User: How does an antibody grip a surface where acidic and basic side chains crowd together beside exposed aromatic rings? The target is an AsnC/Lrp ligand binding domain-containing protein from Candidatus Hadarchaeia.

Target: MPVAFVLIDADVGKIREILSQLRRTEGVVEAYTVAGPHDIVAKLQADRFEKVAEAVTKKIQLVDGVKNTLTLFAFE

Starting antibody Fv: VH: EVQLVQSGAEVKKPGASVKVSCKASGYTFTDYFIHWVRQAPGQGLEWIGGIATKQGIPVYRRKFQGRVTMTADTSTSTVYMELSSLRSEDTAVYYCARSGADIDFDVWGQGTLVTVSS VL: DVQVTQSPSSLSASVGDRVTITCRSSQSILSSDGKNYLSWYLHKPGKAPQLLIYEASNRASGVPDRFSGSGSGTDFTLTISSLQPEDFATYYCMQSLGYSATFGQGTKVEIK

Computed backbone of the complex, before any changes:
């Protein structure tokens, strides 16, 4: 089953709102606030490679307060 | 109008490489993956691999792993497939086709004949 | 790897005949979202393949009503309710669950 990890940069003051929305988003199986150069990490999973990629572009990137995303596809 | 337009026919010798292009138009290039499918004479359709055009990340059928390279150029909306160490068995028509989240290979390129002969 | 097997390999039929082609997957391709990522293609010599059916049962845009797809899990069928002269071609099923795609071997539909 296809998996991606998405590193998310958030607008100031938006991290908790984004995290709450991500946890309600279909395809997002886990989400955490993180320390380091990014604000949030999300684990996405879907039955097709194209669906994981679509969830990033059509769901995560459209969440209010998301500035940037970096996607790491996991093959194994 | 959604289109995939491929580069022209190629004649190669065994051991050479071939690079086929597939230029997309009429849609948002990075919203769809591009896949490559071939048909050798008298044979069925064979999937070679596909590429996530936004991230530039390919997946190859195991049979072709190590001989095929797929790349995407978002500035020109073009995907390239390079097949190396060519053999006579690689003689085929090579197609590109796009896929989305819920629909597969709804648009195909016109095909590129690659002939490998001594 | 998921294997996909079509039956029959070829058939002969007349205009107006009902034609059925089957596709069997070695593993279930029913996804967790309830969809079967199984598609059907028509292919004529010298032309690009044409999508007929996606998600097992959905007709692609512009595909005539005489084409229908059915099935779930491992067993799938393409039906042509009344064969037309333009329908003599080779037909392929394809599974696309996960990271890869797999075509069936093809079914050649020939004029009787």
């Amino acid at each position: 089953m296809p998996v991606a990890f998405v590193l998310i940069d958030a607008d100031v003051g938006k991290i908790r709102e984004i995290l709450s929305q991500l946890r309600r988003t279909e395809g997002v199986v886990e989400a955490y606030t993180v320390a380091g150069p990014h604000d949030i990490v999300a684990k996405l999973q879907a039955d097709r490679f194209e669906k994981v990629a679509e969830a990033v572009t059509k769901k995560i990137q459209l969440v209010d307060g998301v500035k940037n995303t970096l996607t790491l596809f996991a093959f194994e | 109008e959604v289109q995939l337009v491929q580069s022209g026919a190629e004649v190669k010798k065994p051991g050479a490489s071939v690079k086929v292009s597939c230029k997309a138009s009429g849609y948002t290039f990075t919203d769809y993956f591009i896949h490559w499918v071939r048909q050798a004479p008298g044979q069925g359709l064979e999937w070679i691999g596909g590429i996530a055009t936004k991230q530039g990340i390919p997946v190859y059928r195991r049979k072709f792993q190590g001989r095929v390279t797929m790349t995407a150029d978002t500035s020109t909306s073009t995907v390239y497939m390079e097949l190396s160490s060519l053999r006579s068995e690689d003689t085929a028509v090579y197609y590109c086709a796009r896929s989305g989240a819920d629909i597969d290979f709804d648009v195909w390129g016109q095909g590129t004949l690659v002939t490998v002969s001594s | 790897d998921v294997q996909v097997t079509q039956s029959p390999s070829s058939l002969s039929a007349s205009v107006g005949d009902r034609v059925t082609i089957t596709c069997r997957s070695s593993q279930s391709i029913l996804s967790s979202d309830g969809k079967n990522y199984l598609s059907w293609y028509l292919h004529k010599p010298g032309k690009a393949p044409q999508l007929l059916i996606y998600e097992a049962s959905n007709r692609a845009s512009g595909v005539p009503d005489r084409f229908s797809g059915s099935g779930s899990g491992t067993d799938f069928t393409l039906t042509i309710s009344s064969l037309q002269p333009e329908d003599f071609a080779t037909y392929y099923c394809m599974q696309s669950l996960g990271y890869s795609a797999t075509f069936g071997q093809g079914t050649k539909v020939e004029i009787k």

Model: It has to pair closely spaced charges while covering a nonpolar patch. Here the target's Asp47, Arg48, Glu50 and Lys51 lie beside its Phe49, Phe73 and Phe75, with numbering sequential along each chain. All structures and outcomes here are computed predictions, not measurements. Each step modifies the template, the best design so far.

User: What does heavy-chain Asp104 to Trp do?

Model: It is expected to hurt badly. This CDR-H3 aspartate forms a salt bridge with target Arg48, despite lying near target Glu50. Tryptophan is bulky and uncharged, which may be why the variant has no reliable modelled pose.

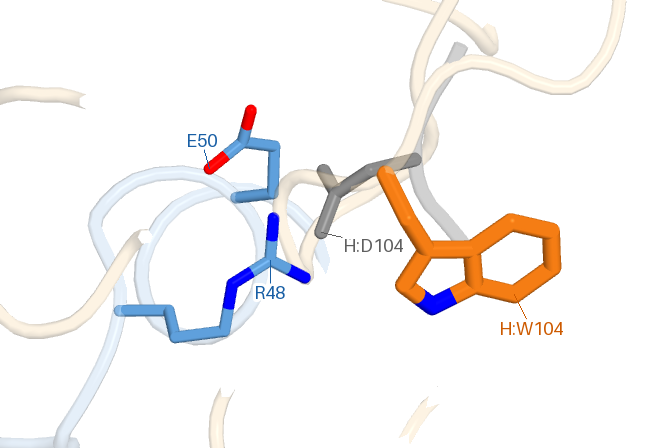
Heavy-chain Asp104 to Trp overlaid on the template's pose, with the old side chain gray, the new one orange, and target Arg48 and Glu50 blue. Dashes in these pictures mark polar contacts in a single prediction; some don't hold up in repeat predictions, and the text doesn't count them.

User: And light-chain Asp33 to Asn with Leu97 to Lys?

Model: The pair brings a large predicted loss. In the template, Asp33 of CDR-L1 pairs with target Lys51, and Leu97 of CDR-L3 rests against target Asp47. The variant cannot be placed with confidence, and neither substitution can be singled out.

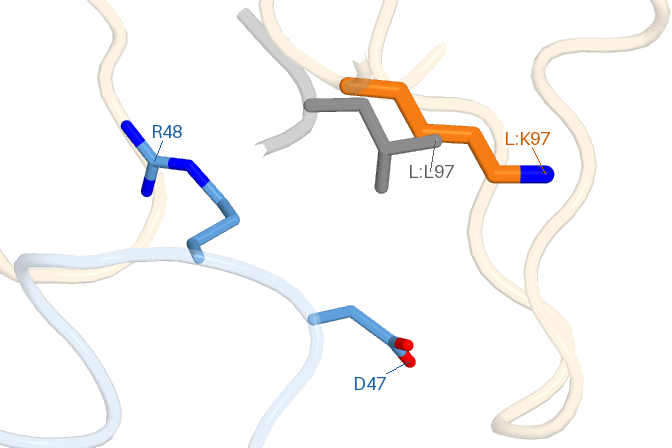
Light-chain Leu97 to Lys overlaid on the template's pose, with target Asp47 and Arg48.

User: What about heavy-chain Asp31 to Glu, with light-chain Ser32 to Arg and Gly98 to Tyr?

Model: Together they are expected to hurt severely. Asp31 forms a salt bridge with target Lys58, Ser32 hydrogen-bonds to target Asp47, and Gly98 bonds backbone to backbone with target Asp47 and Phe49. Larger side chains may disrupt such close approaches, but the new arrangement is uncertain.

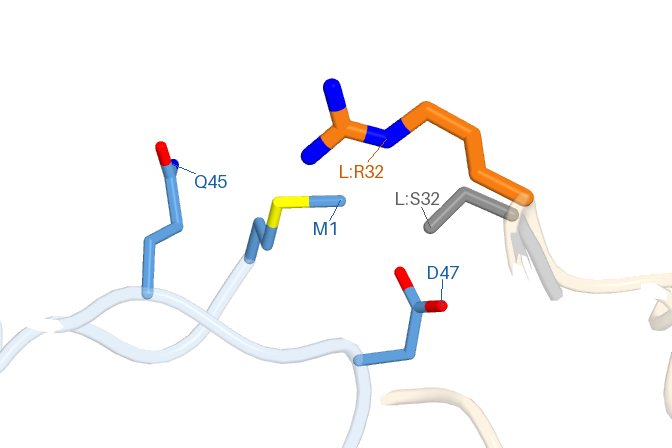
Light-chain Ser32 to Arg overlaid on the template's pose, with target Met1, Gln45 and Asp47.

User: Heavy-chain Gln55 to Glu, with light-chain Ser96 to Gly?

Model: The prediction hardly moves. Glu55 in CDR-H2 touches target Phe73 as glutamine does. Light-chain position 96 bonds to target Arg48 through the backbone, and glycine preserves that bond.

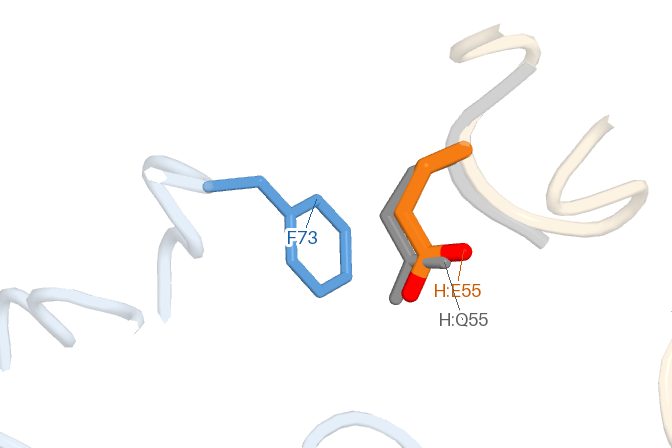
Heavy-chain Gln55 to Glu, with target Phe73.

User: What does light-chain Leu97 to Lys do alone?

Model: It gives a predicted loss. Lysine might seem a natural partner for target Asp47, yet no dependable pose emerges. Leucine's packing there may be worth more than an added charge.

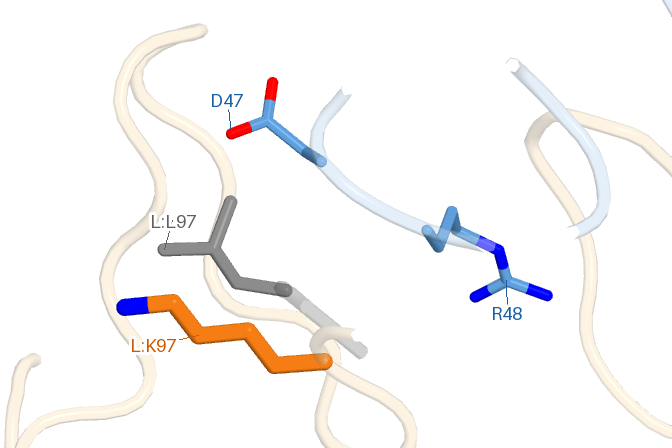
Light-chain Leu97 to Lys, with target Asp47 and Arg48.

User: And heavy-chain Ala52 to Phe with light-chain Ser96 to Gly?

Model: This step is expected to hurt. Ala52 sits against target Phe49, where a ring may be hard to fit, and the variant's placement is unclear. Gly96 is tolerated alongside heavy-chain Glu55, so suspicion falls on phenylalanine, though it is not isolated.

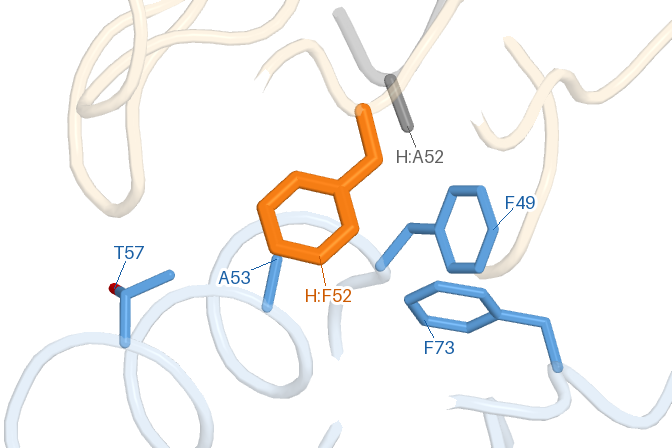
Heavy-chain Ala52 to Phe, with target Phe49, Ala53, Thr57 and Phe73.

User: What about heavy-chain His35 to Lys?

Model: That is expected to help, and it becomes the template. A hydrogen bond from CDR-H1 to target Glu50 turns into a salt bridge. The pairing apparently outweighs both the nearby positive charge of target Arg48 and the loss of heavy-chain contacts from Ala52 to target Phe49 and Ser99 to target Glu50.

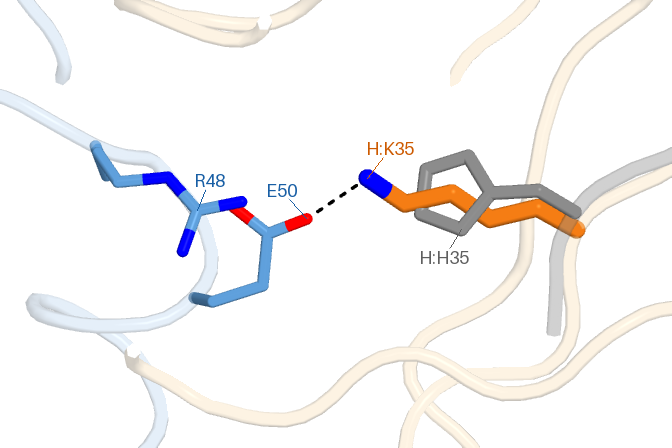
Heavy-chain His35 to Lys, with target Arg48 and Glu50.

User: Light-chain Ile29 to Val?

Model: No real change is predicted, so the template stays. Neither side chain makes steady contact with the target. Light-chain Tyr37 stops packing against target Lys51, at no evident cost.

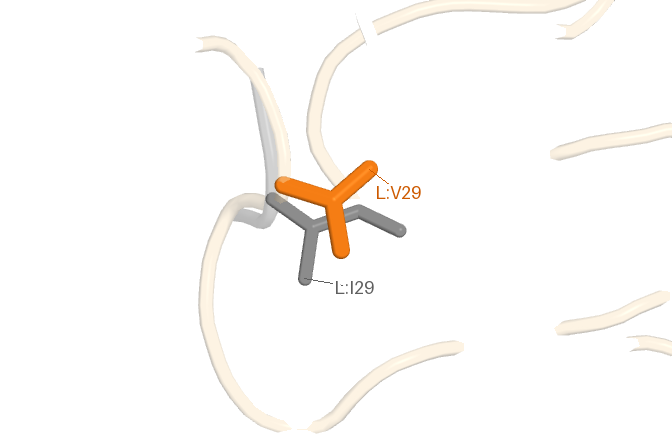
Light-chain Ile29 to Val, with no target residue close enough to draw.

User: And light-chain Leu30 to Arg?

Model: The predicted result is level with the template, and leucine stays. Neither residue holds a contact with the target, so the new charge presumably finds no partner there. Light-chain Tyr37 again loses its packing against target Lys51.

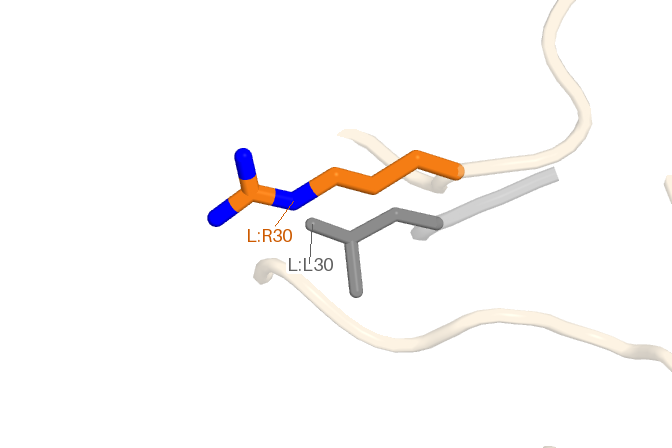
Light-chain Leu30 to Arg, with no target residue within drawing range.

User: What about heavy-chain Lys54 to Gly with Gln55 to Leu?

Model: This is a predicted gain, and both substitutions enter the template. Glycine only grazes target Thr57, which lysine leans on, while position 55 moves from target Phe73 to the helix residues Ala53, Val56 and Thr57. Leucine plausibly suits that largely nonpolar surface, though the credit cannot be divided.

Heavy-chain Ala52 also regains target Phe49, and heavy-chain Ile57 reaches target Thr71. In exchange, heavy-chain Gly100 loses its backbone bond to target Arg48, and light-chain Tyr37 its packing against target Lys51.

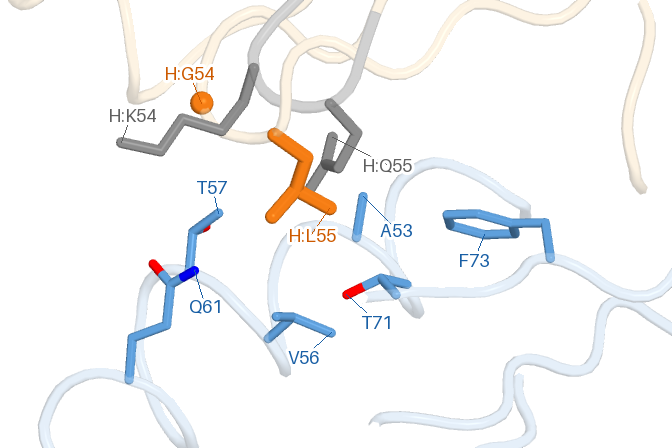
Heavy-chain Gln55 to Leu and Lys54 to Gly, with target Ala53, Val56, Thr57 and Phe73.

User: Heavy-chain Leu55 to Ile, with light-chain Ser32 to Tyr and Gly98 to Leu?

Model: The combination is expected to hurt. Ile55 keeps target Ala53 and Val56 but trades Thr57 for Thr71 and Phe73. Tyr32 and Leu98 touch target Met1 and Pro2 respectively, giving up the hydrogen bonds these positions make with target Asp47 and Phe49. Losing those bonds is a plausible cause.

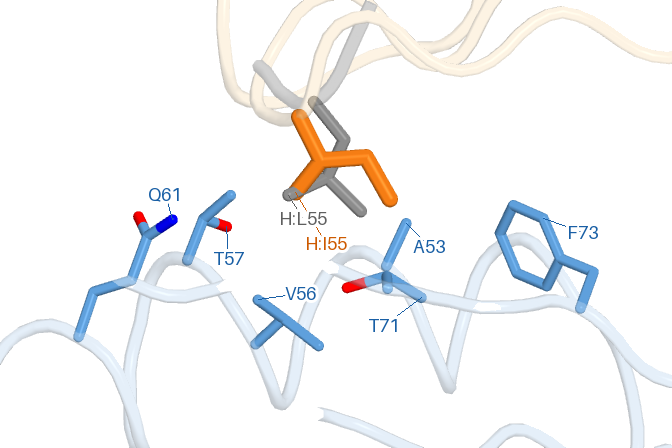
Heavy-chain Leu55 to Ile, with target Ala53, Val56, Thr57, Thr71 and Phe73.

User: And heavy-chain Phe33 to Asn and Asp104 to Gly, with light-chain Asp33 to Asn?

Model: A large loss is predicted, with no trustworthy pose. Phe33 covers target Phe49, Glu50 and Ala53, while the aspartates pair with target Arg48 and Lys51. Removing the ring and both charges probably strips away too much of the central interface.

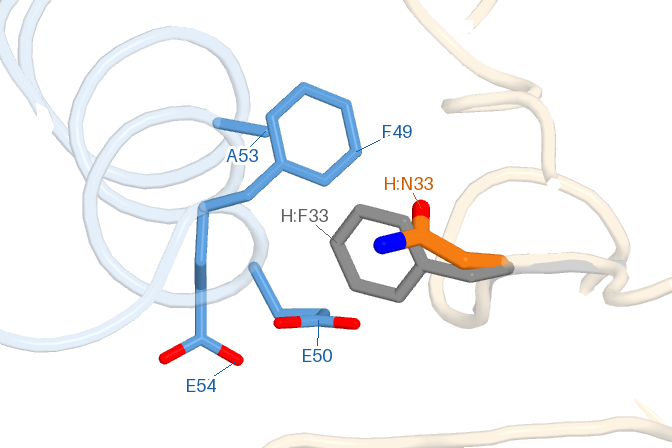
Heavy-chain Phe33 to Asn overlaid on the template's pose, with target Phe49, Glu50, Ala53 and Glu54.

User: What about heavy-chain Lys35 to His with light-chain Asp33 to Asn?

Model: That comes out as a predicted loss. Histidine returns the salt bridge with target Glu50 to a hydrogen bond. Asn33 bonds to target Asp47 but lacks aspartate's bridge to target Lys51. Undoing the earlier lysine gain likely contributes.

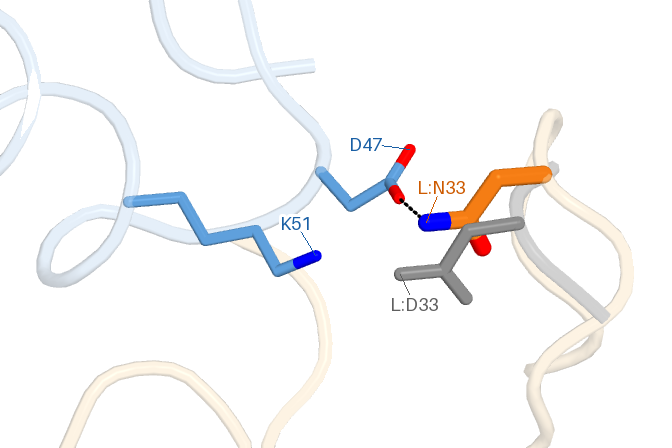
Light-chain Asp33 to Asn, with target Asp47 and Lys51.

User: Heavy-chain Ala52 to Phe and Leu55 to Glu, with light-chain Ser96 to Gly?

Model: These are expected to hurt. Position 52 leaves target Phe49 for Ala53 and Thr57, while Glu55 abandons the helix to hydrogen-bond with target Thr71. Gly96 keeps its backbone bond to target Arg48. New contacts elsewhere, including a salt bridge from heavy-chain Asp31 to target Lys58, seem not to repay the lost nonpolar fit.

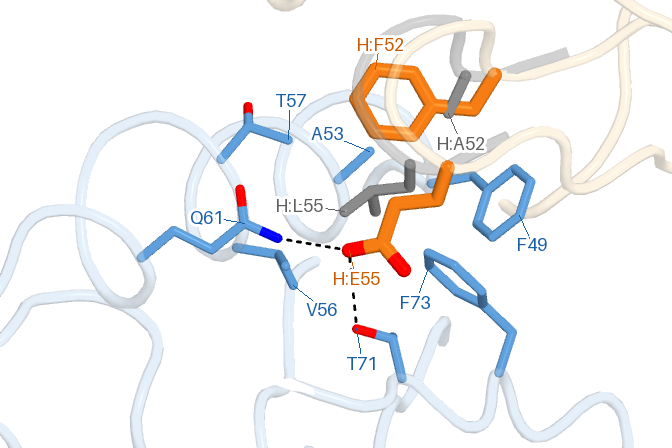
Heavy-chain Leu55 to Glu and Ala52 to Phe, with target Phe49, Ala53, Val56, Thr57 and Thr71.

User: And heavy-chain Ala52 to Asp with light-chain Asp33 to Ser?

Model: The result is a predicted loss. Asp52 gives up target Phe49 and only brushes Ala53, a nonpolar setting likely to disfavor a charge. Ser33 hydrogen-bonds to target Asp47 but loses the bridge to target Lys51, so either substitution could contribute.

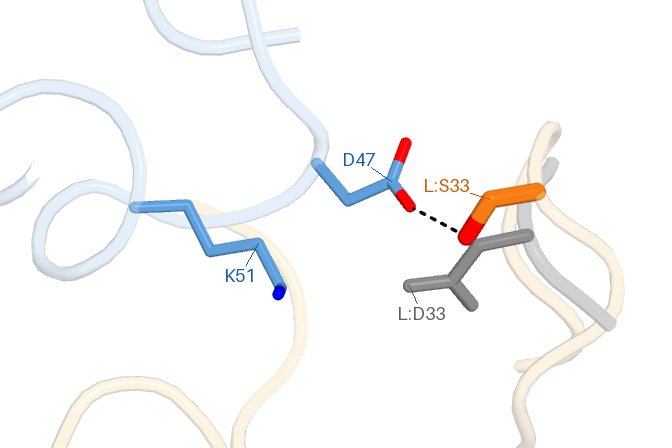
Light-chain Asp33 to Ser, with target Asp47 and Lys51.

User: What does light-chain Asp33 to Ser do by itself?

Model: It is predicted to be about neutral, leaving the template unchanged. Losing the bridge to target Lys51 may be offset by less repulsion from target Asp47, which now hydrogen-bonds with light-chain Ser31 and Ser33. This points to heavy-chain Asp52 as the liability in the previous step.

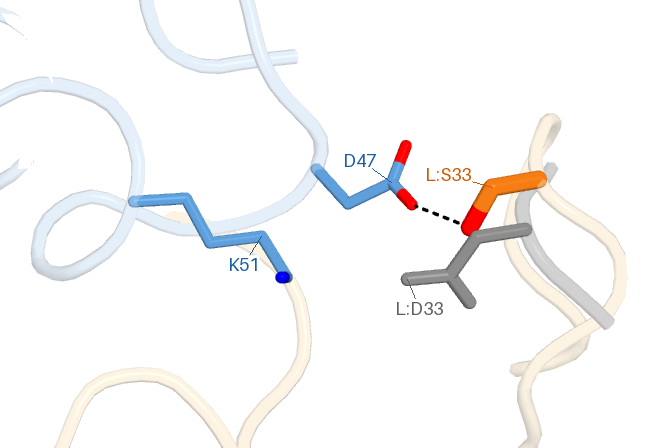
Light-chain Asp33 to Ser, beside target Asp47 and Lys51.

User: And light-chain Asp33 to Ser with heavy-chain Gly100 to Asp and Phe105 to Leu?

Model: This set is expected to help, and all three join the template. Ser33 again bonds to target Asp47. In CDR-H3, Asp100 only skims target Arg48 and Glu50, as glycine does, and position 105 has no stable target contact either way. Heavy-chain Ala101 gains packing against target Glu50 and Lys51. Since Ser33 alone is neutral, the heavy-chain pair may reshape the loop, but their own contacts do not explain the gain.

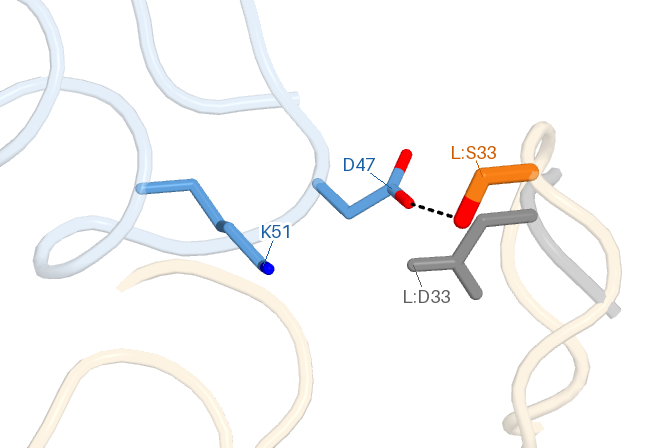
Light-chain Asp33 to Ser, shown with target Asp47 and Lys51.

User: Which design is best overall?

Model: That latest template, a large predicted gain over the start. It carries heavy-chain Lys35, Gly54, Leu55, Asp100 and Leu105, plus light-chain Ser33.

Final design: VH: EVQLVQSGAEVKKPGASVKVSCKASGYTFTDYFIKWVRQAPGQGLEWIGGIATGLGIPVYRRKFQGRVTMTADTSTSTVYMELSSLRSEDTAVYYCARSDADIDLDVWGQGTLVTVSS VL: DVQVTQSPSSLSASVGDRVTITCRSSQSILSSSGKNYLSWYLHKPGKAPQLLIYEASNRASGVPDRFSGSGSGTDFTLTISSLQPEDFATYYCMQSLGYSATFGQGTKVEIK

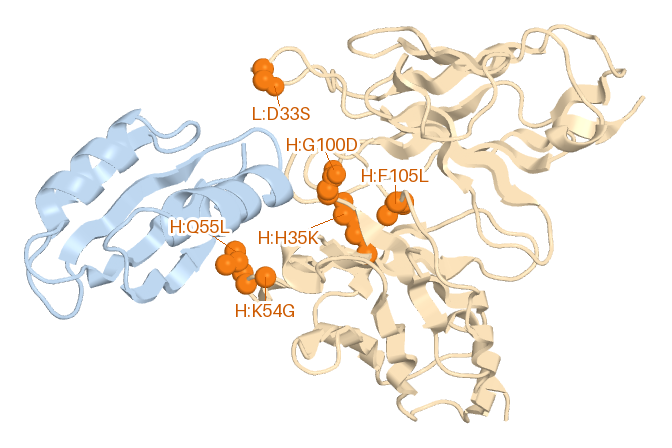
The final complex, with the target pale blue, the binder pale orange, and side chains that differ from the start as orange spheres.

User: So what does this target want from a binder?

Model: At the charged cluster, the predictions favor heavy-chain Lys35 opposite target Glu50, with heavy-chain Asp104 and Asp102 retained opposite target Arg48 and Lys51. Around target Asp47, they favor small hydrogen-bonding residues, such as light-chain serines 31 to 33, alongside light-chain Leu97 and the backbone of Gly98.

On the nonpolar side, the favored design keeps heavy-chain Phe33, Ile57 and a small Ala52 against target Phe49, and sets heavy-chain Leu55, accompanied by Gly54, on the helix. Light-chain Tyr99 spans the target's aromatic patch.

The predictions argue against tryptophan at heavy-chain 104 and lysine at light-chain 97. Less directly, since the evidence comes from combined substitutions, they discourage bulk or charge at heavy-chain 52, losing the ring at heavy-chain 33, and large side chains at light-chain 32 and 98.